Engineer: The surface this antibody Fv covers on its target, a bacterial GIY-YIG domain-containing protein, takes in the N-terminal tail, nearby strands and loops, and several helical stretches.

The target sequence is: MVRQRSWSVYLVRCGDGALYTGITTDVSRRFAQHQQNGGKGAKYLRGKGPLQIVFKKEIGRRGLALRIERKIKRLSKGRKEELIEQDDMIKHMVTQAKEEPGSLACRA

The starting Fv is: VH: QITLKESGPTLVKPTQTLTLTCTVSGFSLDSYNVDWIRQPPGKALEWLGVIHVEGKKYYNAAFMSRLTITKDNSKNQVVLTMNNMDPVDTATYYCAREHEVQWPLDYWGQGTLVTVSS VL: DIQMTQSPSSLSASVGDRVTITCKASQDIDSVLAWYQQKPGKAPKLLIYDASSRYTGVPDRFSGSGYGTDFTFTISSLQPEDIATYFCQQRDDVPQTFGQGTKLEIK

Co-folded model of the target and the binder:
């Protein structure tokens, strides 16, 4: 059976308490890039250390992971904190994202 | 300057094994994935597979039984091996760089035509 | 496998014309689609990723739109150097399939 690439969503806590949302196929490796000053990590995170992974979830196909990333980015900080603490919140978001019309990105 | 270059034989007999080497420059195989793609004459591009920075490989199921992708980061080389070549495998073979998160195949090699015939 | 159906297969237009090429995916791929340009004898070049984002250095006349299954690539004012074959690629799932290409010629 062909092994499929699987995308995960994750949140990074910055030194000032802010939350960064990303997607990747390898959370540990991507996080190491964010911690390095070599320019391979996200530009937003430069100088924002110490950094900590505070949430991760394997999602699946890239398109679905992108939908989840967009939904999380639109949440208030308080709602992102709930996401980190409540196991079933991400499950509900994934279910909703699978049911949404294919034209959602074009509405903006 | 970012470059990828495919090298290897241009003529292969049916049943033989094809080995192609992609030599990269201007970026590290520790930082980018590399894909293999081919294009039969007059036909659409076919994605063959990818090797990730950490060494994990994903193959197109149509070729999976006879396809192997490996790499040697210290030599800046990614190697495609395809067993049991057939005339229908005649194509231009490309390697291409893939960002692990953001943009897709942003740099491609020039390609090399491999002809499979008696 | 996700099938990408591209149209038209070839197209002839004049300098200054607006050119439109479409790709249709056999299933919802969100926005995970790229557009490439390949000139004869040359390596393909990435133009558009994630359906609508221009890759660095790509002129503003190139644009993309679409979401889900229906995608459009547009050249707003065709230039002589735009003679090429254009193709889309979905990258939502493995294998990452391509459209069959559109050969663009100048009248």
């Amino acid at each position: 059976m062909v092994r499929q690439r699987s995308w995960s969503v994750y949140l990074v806590r910055c030194g000032d308490g802010a939350l960064y949302t990303g997607i990747t196929t390898d959370v540990s490796r991507r996080f190491a890039q964010h911690q390095q000053n070599g320019g391979k990590g996200a530009k937003y995170l430069r100088g924002k250390g110490p950094l900590q992974i505070v949430f991760k979830k394997e999602i699946g196909r890239r398109g679905l992971a992108l939908r989840i990333e967009r939904k999380i980015k639109r949440l208030s900080k308080g709602r992102k904190e709930e996401l980190i603490e409540q196991d079933d919140m991400i499950k509900h978001m994934v279910t909703q994202a699978k049911e949404e019309p294919g034209s959602l990105a074009c509405r903006a | 300057q970012i470059t990828l270059k495919e090298s290897g034989p241009t003529l292969v007999k049916p049943t033989q094994t094809l080995t192609l080497t992609c030599t990269v420059s201007g970026f590290s195989l520790d930082s980018y994935n590399v894909d293999w793609i081919r294009q039969p004459p007059g036909k659409a591009l076919e994605w063959l597979g990818v090797i990730h920075v950490e060494g994990k490989k994903y193959y197109n199921a149509a070729f999976m039984s006879r396809l192997t992708i490996t790499k040697d980061n210290s030599k800046n080389q990614v190697v495609l091996t395809m067993n049991n070549m057939d005339p229908v495998d005649t194509a231009t073979y490309y390697c291409a760089r893939e960002h692990e998160v953001q943009w897709p195949l942003d740099y491609w090699g020039q390609g090399t035509l491999v002809t499979v015939s008696s | 496998d996700i099938q990408m159906t591209q149209s038209p297969s070839s197209l002839s237009a004049s300098v200054g014309d607006r050119v439109t090429i479409t790709c249709k995916a056999s299933q919802d791929i969100d926005s995970v689609l790229a557009w490439y340009q390949q000139k004869p004898g040359k390596a393909p070049k990435l133009l558009i990723y994630d359906a609508s984002s221009r890759y660095t250095g790509v002129p503003d006349r190139f644009s993309g739109s679409g979401y889900g299954t229906d995608f459009t690539f547009t050249i707003s004012s065709l230039q002589p150097e735009d003679i090429a074959t254009y193709f889309c690629q979905q990258r939502d799932d493995v294998p990452q399939t391509f459209g069959q290409g559109t050969k663009l010629e100048i009248k």

How should I read the comparisons?

Analyst: Every structure here is a computer model, and every effect on binding is predicted from those models, not measured. Binder residues carry HC or LC for heavy or light chain, and unprefixed residues are the target's. Numbering is sequential along each chain.

Engineer: What happens with HC E98R and LC R91G?

Analyst: Predicted affinity decreases sharply. HC E98, in CDR-H3, forms a salt bridge with target R5, while LC R91, in CDR-L3, holds a like charge near that arginine. The candidate has no reliable placement on the target. Glycine removes one positive charge near R5, but the other mutation may reintroduce repulsion while sacrificing the bridge.

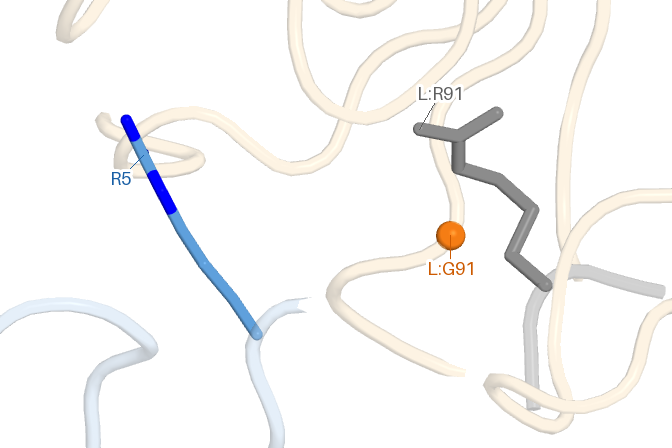
LC R91G beside target R5, with the old side chain gray, the new one orange and the target blue. Here and below, any dashes link polar atoms that lie close in one sampled model; the text goes by what most predictions agree on, which may be fewer bonds.

Engineer: What about LC S31T with LC D93Y?

Analyst: The pair is predicted to be strongly deleterious. LC S31, in CDR-L1, only grazes L66 and R70, and LC D93, in CDR-L3, rests against R61. No dependable complex emerges. Tyrosine may be too bulky beside R61, though these modest contacts don't explain so large a loss.

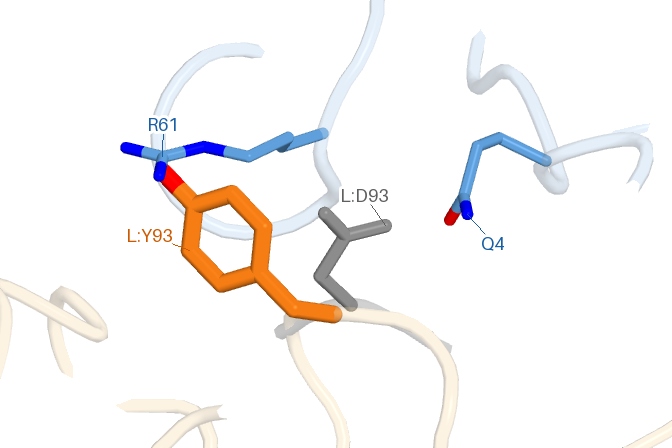
LC D93Y laid onto the baseline pose, near target Q4 and R61.

Engineer: And HC H52F, LC R91D and LC D93T together?

Analyst: Predicted affinity increases, and this candidate becomes the baseline. Where arginine faced a like charge, LC D91 forms salt bridges with R5 and R62, plus a backbone hydrogen bond to R5. In CDR-H2, HC F52 loses histidine's hydrogen bond to R5 but still packs against R5 and T25. LC T93 keeps the contact with R61. Elsewhere, LC V94 engages Q4 and R5, and HC M64 leaves V2. The charge reversal seems the likeliest contributor, though it isn't isolated.

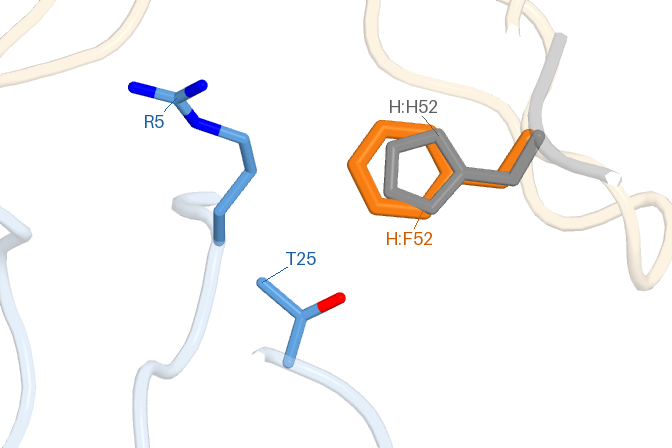
HC H52F with target R5 and T25.

Engineer: From there, how do HC Y59N and LC D91S fare?

Analyst: They bring a large decrease in predicted affinity. HC Y59, in CDR-H2, hardly reaches V2, whereas LC D91 pairs with R5 and R62. The new arrangement is uncertain, but neutral serine cannot form those salt bridges, which plausibly accounts for part of the loss.

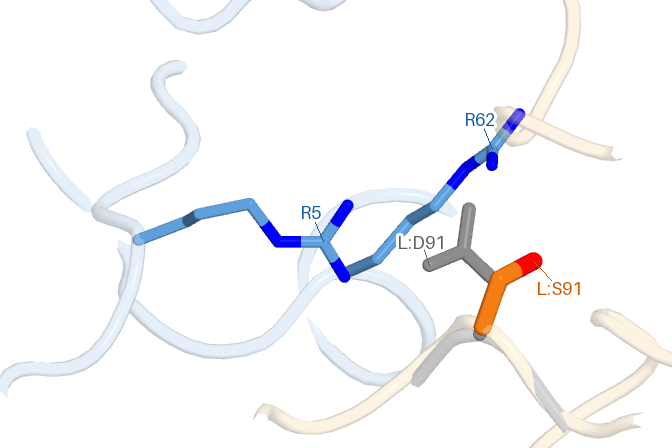
LC D91S laid onto the baseline pose, with target R5 and R62.

Engineer: What do HC E100H and LC D92W do?

Analyst: Predicted affinity decreases steeply. HC E100, in CDR-H3, hydrogen-bonds to T24 and T25 and pairs with R29. LC D92, in CDR-L3, forms a salt bridge with R61 and hydrogen-bonds to the backbone of R62 and G63. The candidate cannot be positioned with confidence. Both mutations replace an acid with a ring, probably a poor match for these polar sites.

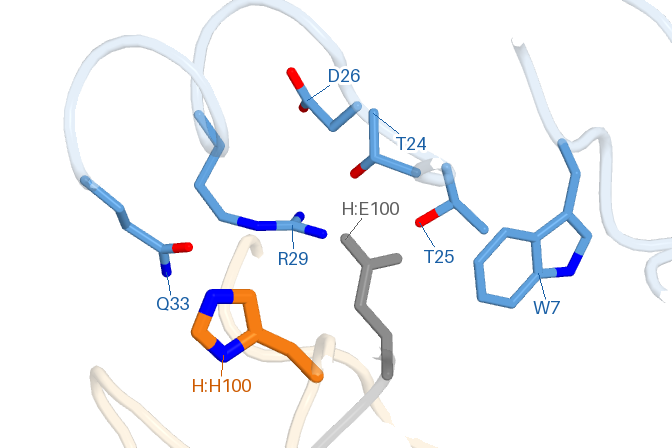
HC E100H laid onto the baseline pose, among target W7, T24, T25 and R29.

Engineer: Suppose the mutations are HC V101Y, LC D30E and LC D91Y.

Analyst: That set is predicted to be highly deleterious. HC V101, in CDR-H3, lightly touches I23, R30 and R62. LC D30, in CDR-L1, lies against G63 and bridges R67 and R70. Glutamate keeps that charge with a longer reach, while LC Y91 gives up the charge facing R5 and R62. Without a trustworthy pose, lost charge and added bulk both remain possible causes.

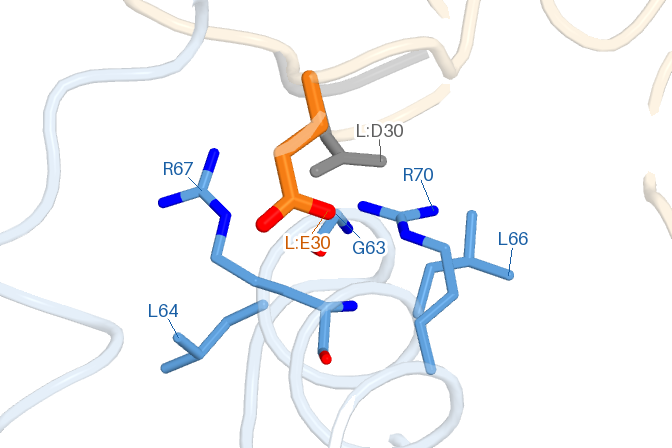
LC D30E laid onto the baseline pose, near target G63, R67 and R70.

Engineer: How about HC K57T with LC V94Y?

Analyst: This is predicted to be beneficial, and both mutations enter the baseline. HC position 57, in CDR-H2, skims R3 before and after. In CDR-L3, LC Y94 retains valine's packing against R5 and backbone hydrogen bond to Q4, but not its contact with V2. LC D28 gains packing against G102, and LC T93 eases off R61. Removing a positive charge near R3 could help, as could an aromatic ring beside R5, but the contacts don't settle it.

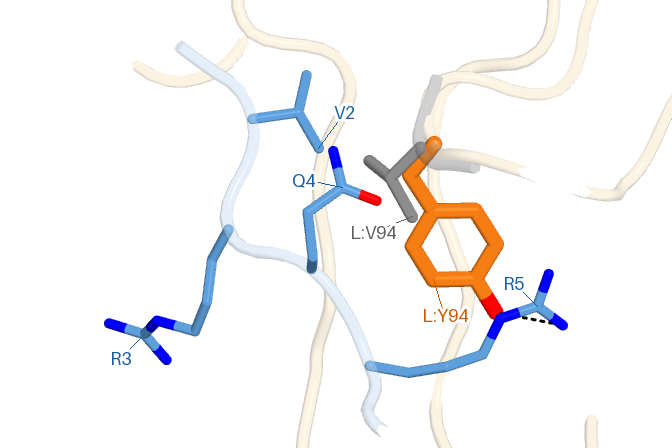
LC V94Y alongside target V2, R3, Q4 and R5.

Engineer: What follows from HC F52L and HC V101G?

Analyst: Predicted affinity decreases greatly. HC F52 lies against R5 and T25, but leucine finds no lasting contact. HC V101 packs against T24 in this baseline and makes a backbone hydrogen bond to R62, whereas glycine merely brushes W7. HC E98 gains a salt bridge with R5, but LC D91 loses its backbone bond there and LC D28 leaves G102. The smaller side chains probably leave the interface underfilled.

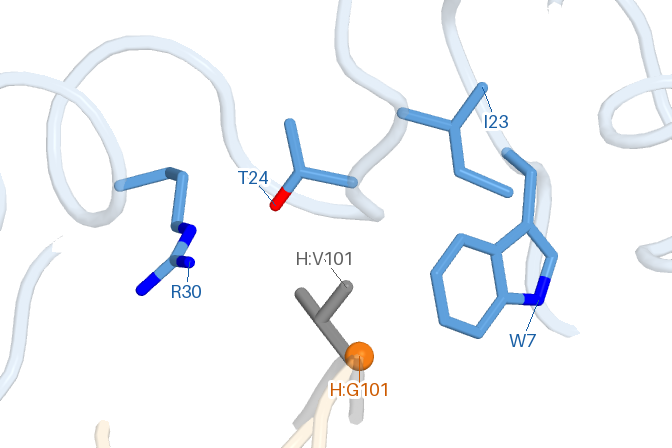
HC V101G with target W7, I23, T24 and R30.

Engineer: And HC V53L paired with LC P95N?

Analyst: The prediction is strongly deleterious. HC V53, in CDR-H2, sits against R29, and LC P95, in CDR-L3, scarcely meets V2. No convincing bound arrangement appears. Leucine may fit poorly, or losing proline may loosen the loop carrying LC D91 and LC D92.

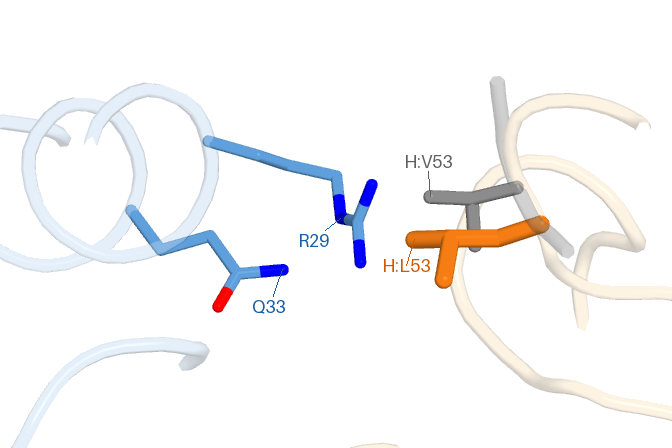
HC V53L near target R29 and Q33.

Engineer: What is the effect of HC T57D and HC H99D?

Analyst: Predicted affinity increases, so both are carried into the baseline. Threonine only grazes R3, but HC D57 makes a salt bridge and a backbone hydrogen bond with it. In CDR-H3, HC D99 exchanges histidine's faint contact with R30 for a salt bridge with K40. HC M64 returns to V2, and HC E100 takes over the backbone bond to R62 from HC V101, which also stops packing against T24. Each new acid finds a basic partner, so either or both may contribute.

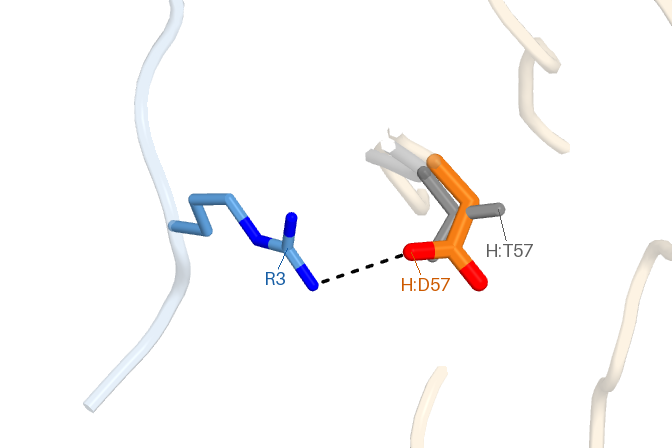
HC T57D beside target R3.

Engineer: How does a candidate with HC E100F, LC D30W and LC T93D compare?

Analyst: Its predicted affinity decreases markedly. HC E100 nestles against W7, T24 and T25 and pairs with R29, while LC D30 bridges R67 and R70. The new pose is unresolved, but aromatic side chains cannot keep those salt bridges. LC T93 is peripheral and the starting design accommodates aspartate there, so that mutation is less suspect.

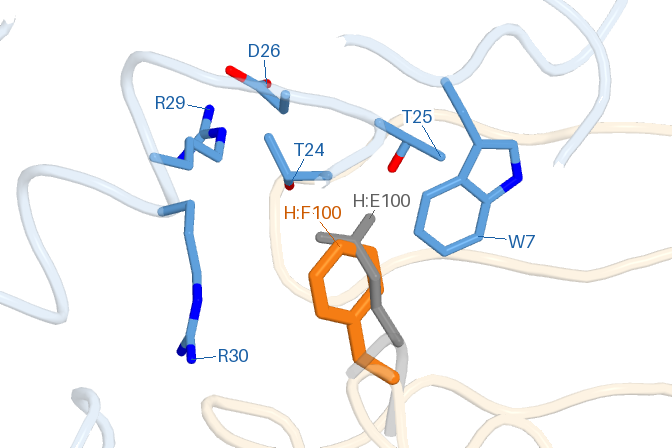
HC E100F among target W7, T24, T25 and R29.

Engineer: What about HC E100N with LC Y94V?

Analyst: Together they are predicted to be severely deleterious. Asparagine, shorter and neutral, only skims W7, T25 and R29, losing glutamate's hydrogen bonds and salt bridge. LC V94 still packs against R5 and makes a backbone hydrogen bond to Q4. New salt bridges from HC E98 to R5 and LC D50 to R62 don't compensate. Since earlier baselines carry that valine, the lost glutamate is the likelier cause.

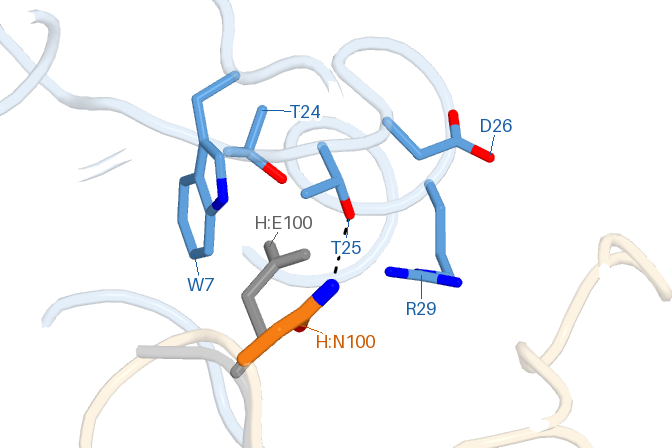
HC E100N with target W7, T24, T25, D26 and R29.

Engineer: And LC D28N plus LC D92P?

Analyst: A large decrease in affinity is predicted. LC D28, in CDR-L1, forms salt bridges with R61 and R67, and LC D92 engages R61, R62 and G63. The candidate has no well-defined pose. Both charges vanish, and proline, lacking an amide hydrogen, may also disrupt the backbone pairing with R62.

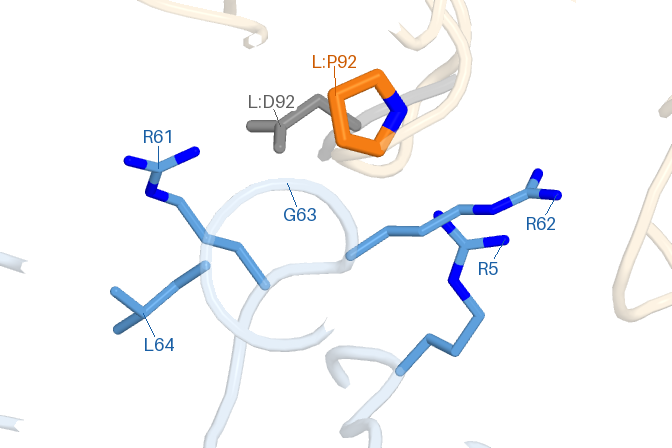
LC D92P laid onto the baseline pose, near target R61, R62 and G63.

Engineer: Where do HC Y58E, HC E100Y and LC V32W lead?

Analyst: Predicted affinity decreases sharply. HC Y58, in CDR-H2, lies along R3, Q4 and R5, and LC V32, in CDR-L1, rests on R62. The replacements cannot be placed reliably. Lost aromatic packing, crowding at R62 and removal of the HC E100 polar network could each matter.

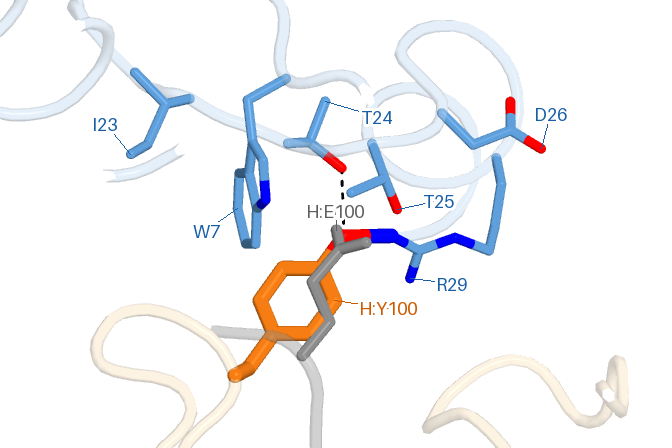
HC E100Y surrounded by target W7, T24, T25 and R29.

Engineer: What happens with HC Y58L and LC Y94W?

Analyst: They are predicted to be deleterious. HC L58 touches V2 and R3, giving up tyrosine's packing against Q4 and R5. LC W94 keeps R5 and also reaches W7 and T25, while HC F52 loses T25. Despite gains elsewhere, including a salt bridge from HC E54 to R5, the rearranged packing appears less favorable.

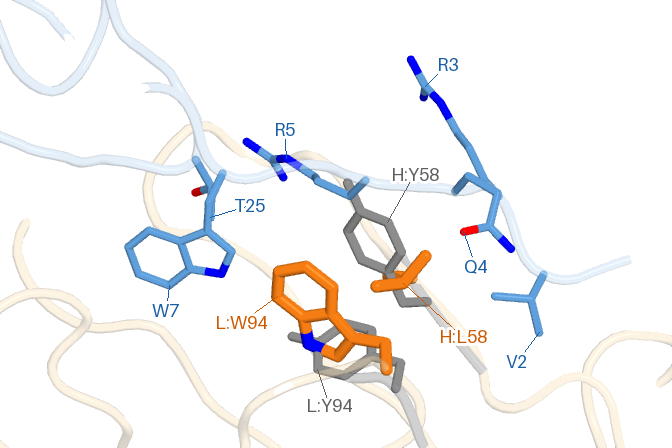
HC Y58L and LC Y94W with target V2, R3, Q4, R5, W7 and T25.

Engineer: Which design ranks highest overall?

Analyst: The standing baseline, which differs from the start by HC H52F, HC K57D, HC H99D, LC R91D, LC D93T and LC V94Y. Its predicted affinity is far higher than the start's, and its interface is modelled with confidence.

Its sequence is: VH: QITLKESGPTLVKPTQTLTLTCTVSGFSLDSYNVDWIRQPPGKALEWLGVIFVEGKDYYNAAFMSRLTITKDNSKNQVVLTMNNMDPVDTATYYCAREDEVQWPLDYWGQGTLVTVSS VL: DIQMTQSPSSLSASVGDRVTITCKASQDIDSVLAWYQQKPGKAPKLLIYDASSRYTGVPDRFSGSGYGTDFTFTISSLQPEDIATYFCQQDDTYPQTFGQGTKLEIK

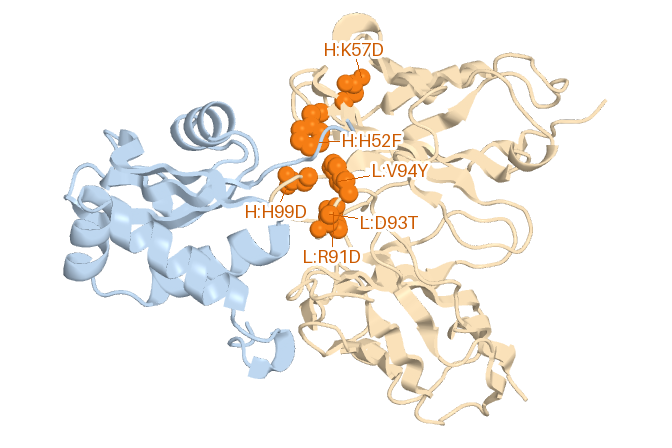
The whole final complex, with the target pale blue, the binder pale orange and side chains that differ from the start as orange spheres.

Engineer: So what does this target want from a binder?

Analyst: The predictions favor acids placed against its basic side chains: LC D91 at R5 and R62, LC D92 at R61, LC D28 at R61 and R67, LC D30 at R67 and R70, HC D57 at R3, and HC D99 at K40. At HC position 100 they favor glutamate, which reaches R29 while hydrogen-bonding to T24 and T25. They also favor the aromatic rings of HC F52, HC Y58 and LC Y94 around R5, with compact hydrophobic packing from HC V53, HC V101 and LC V32.

Because the mutations come in groups, each preference is an inference. On that footing, avoid positive charge beside R5, neutral or bulky replacements for the bridging acids, trimming the aromatic rings, and enlarging or removing those valine side chains.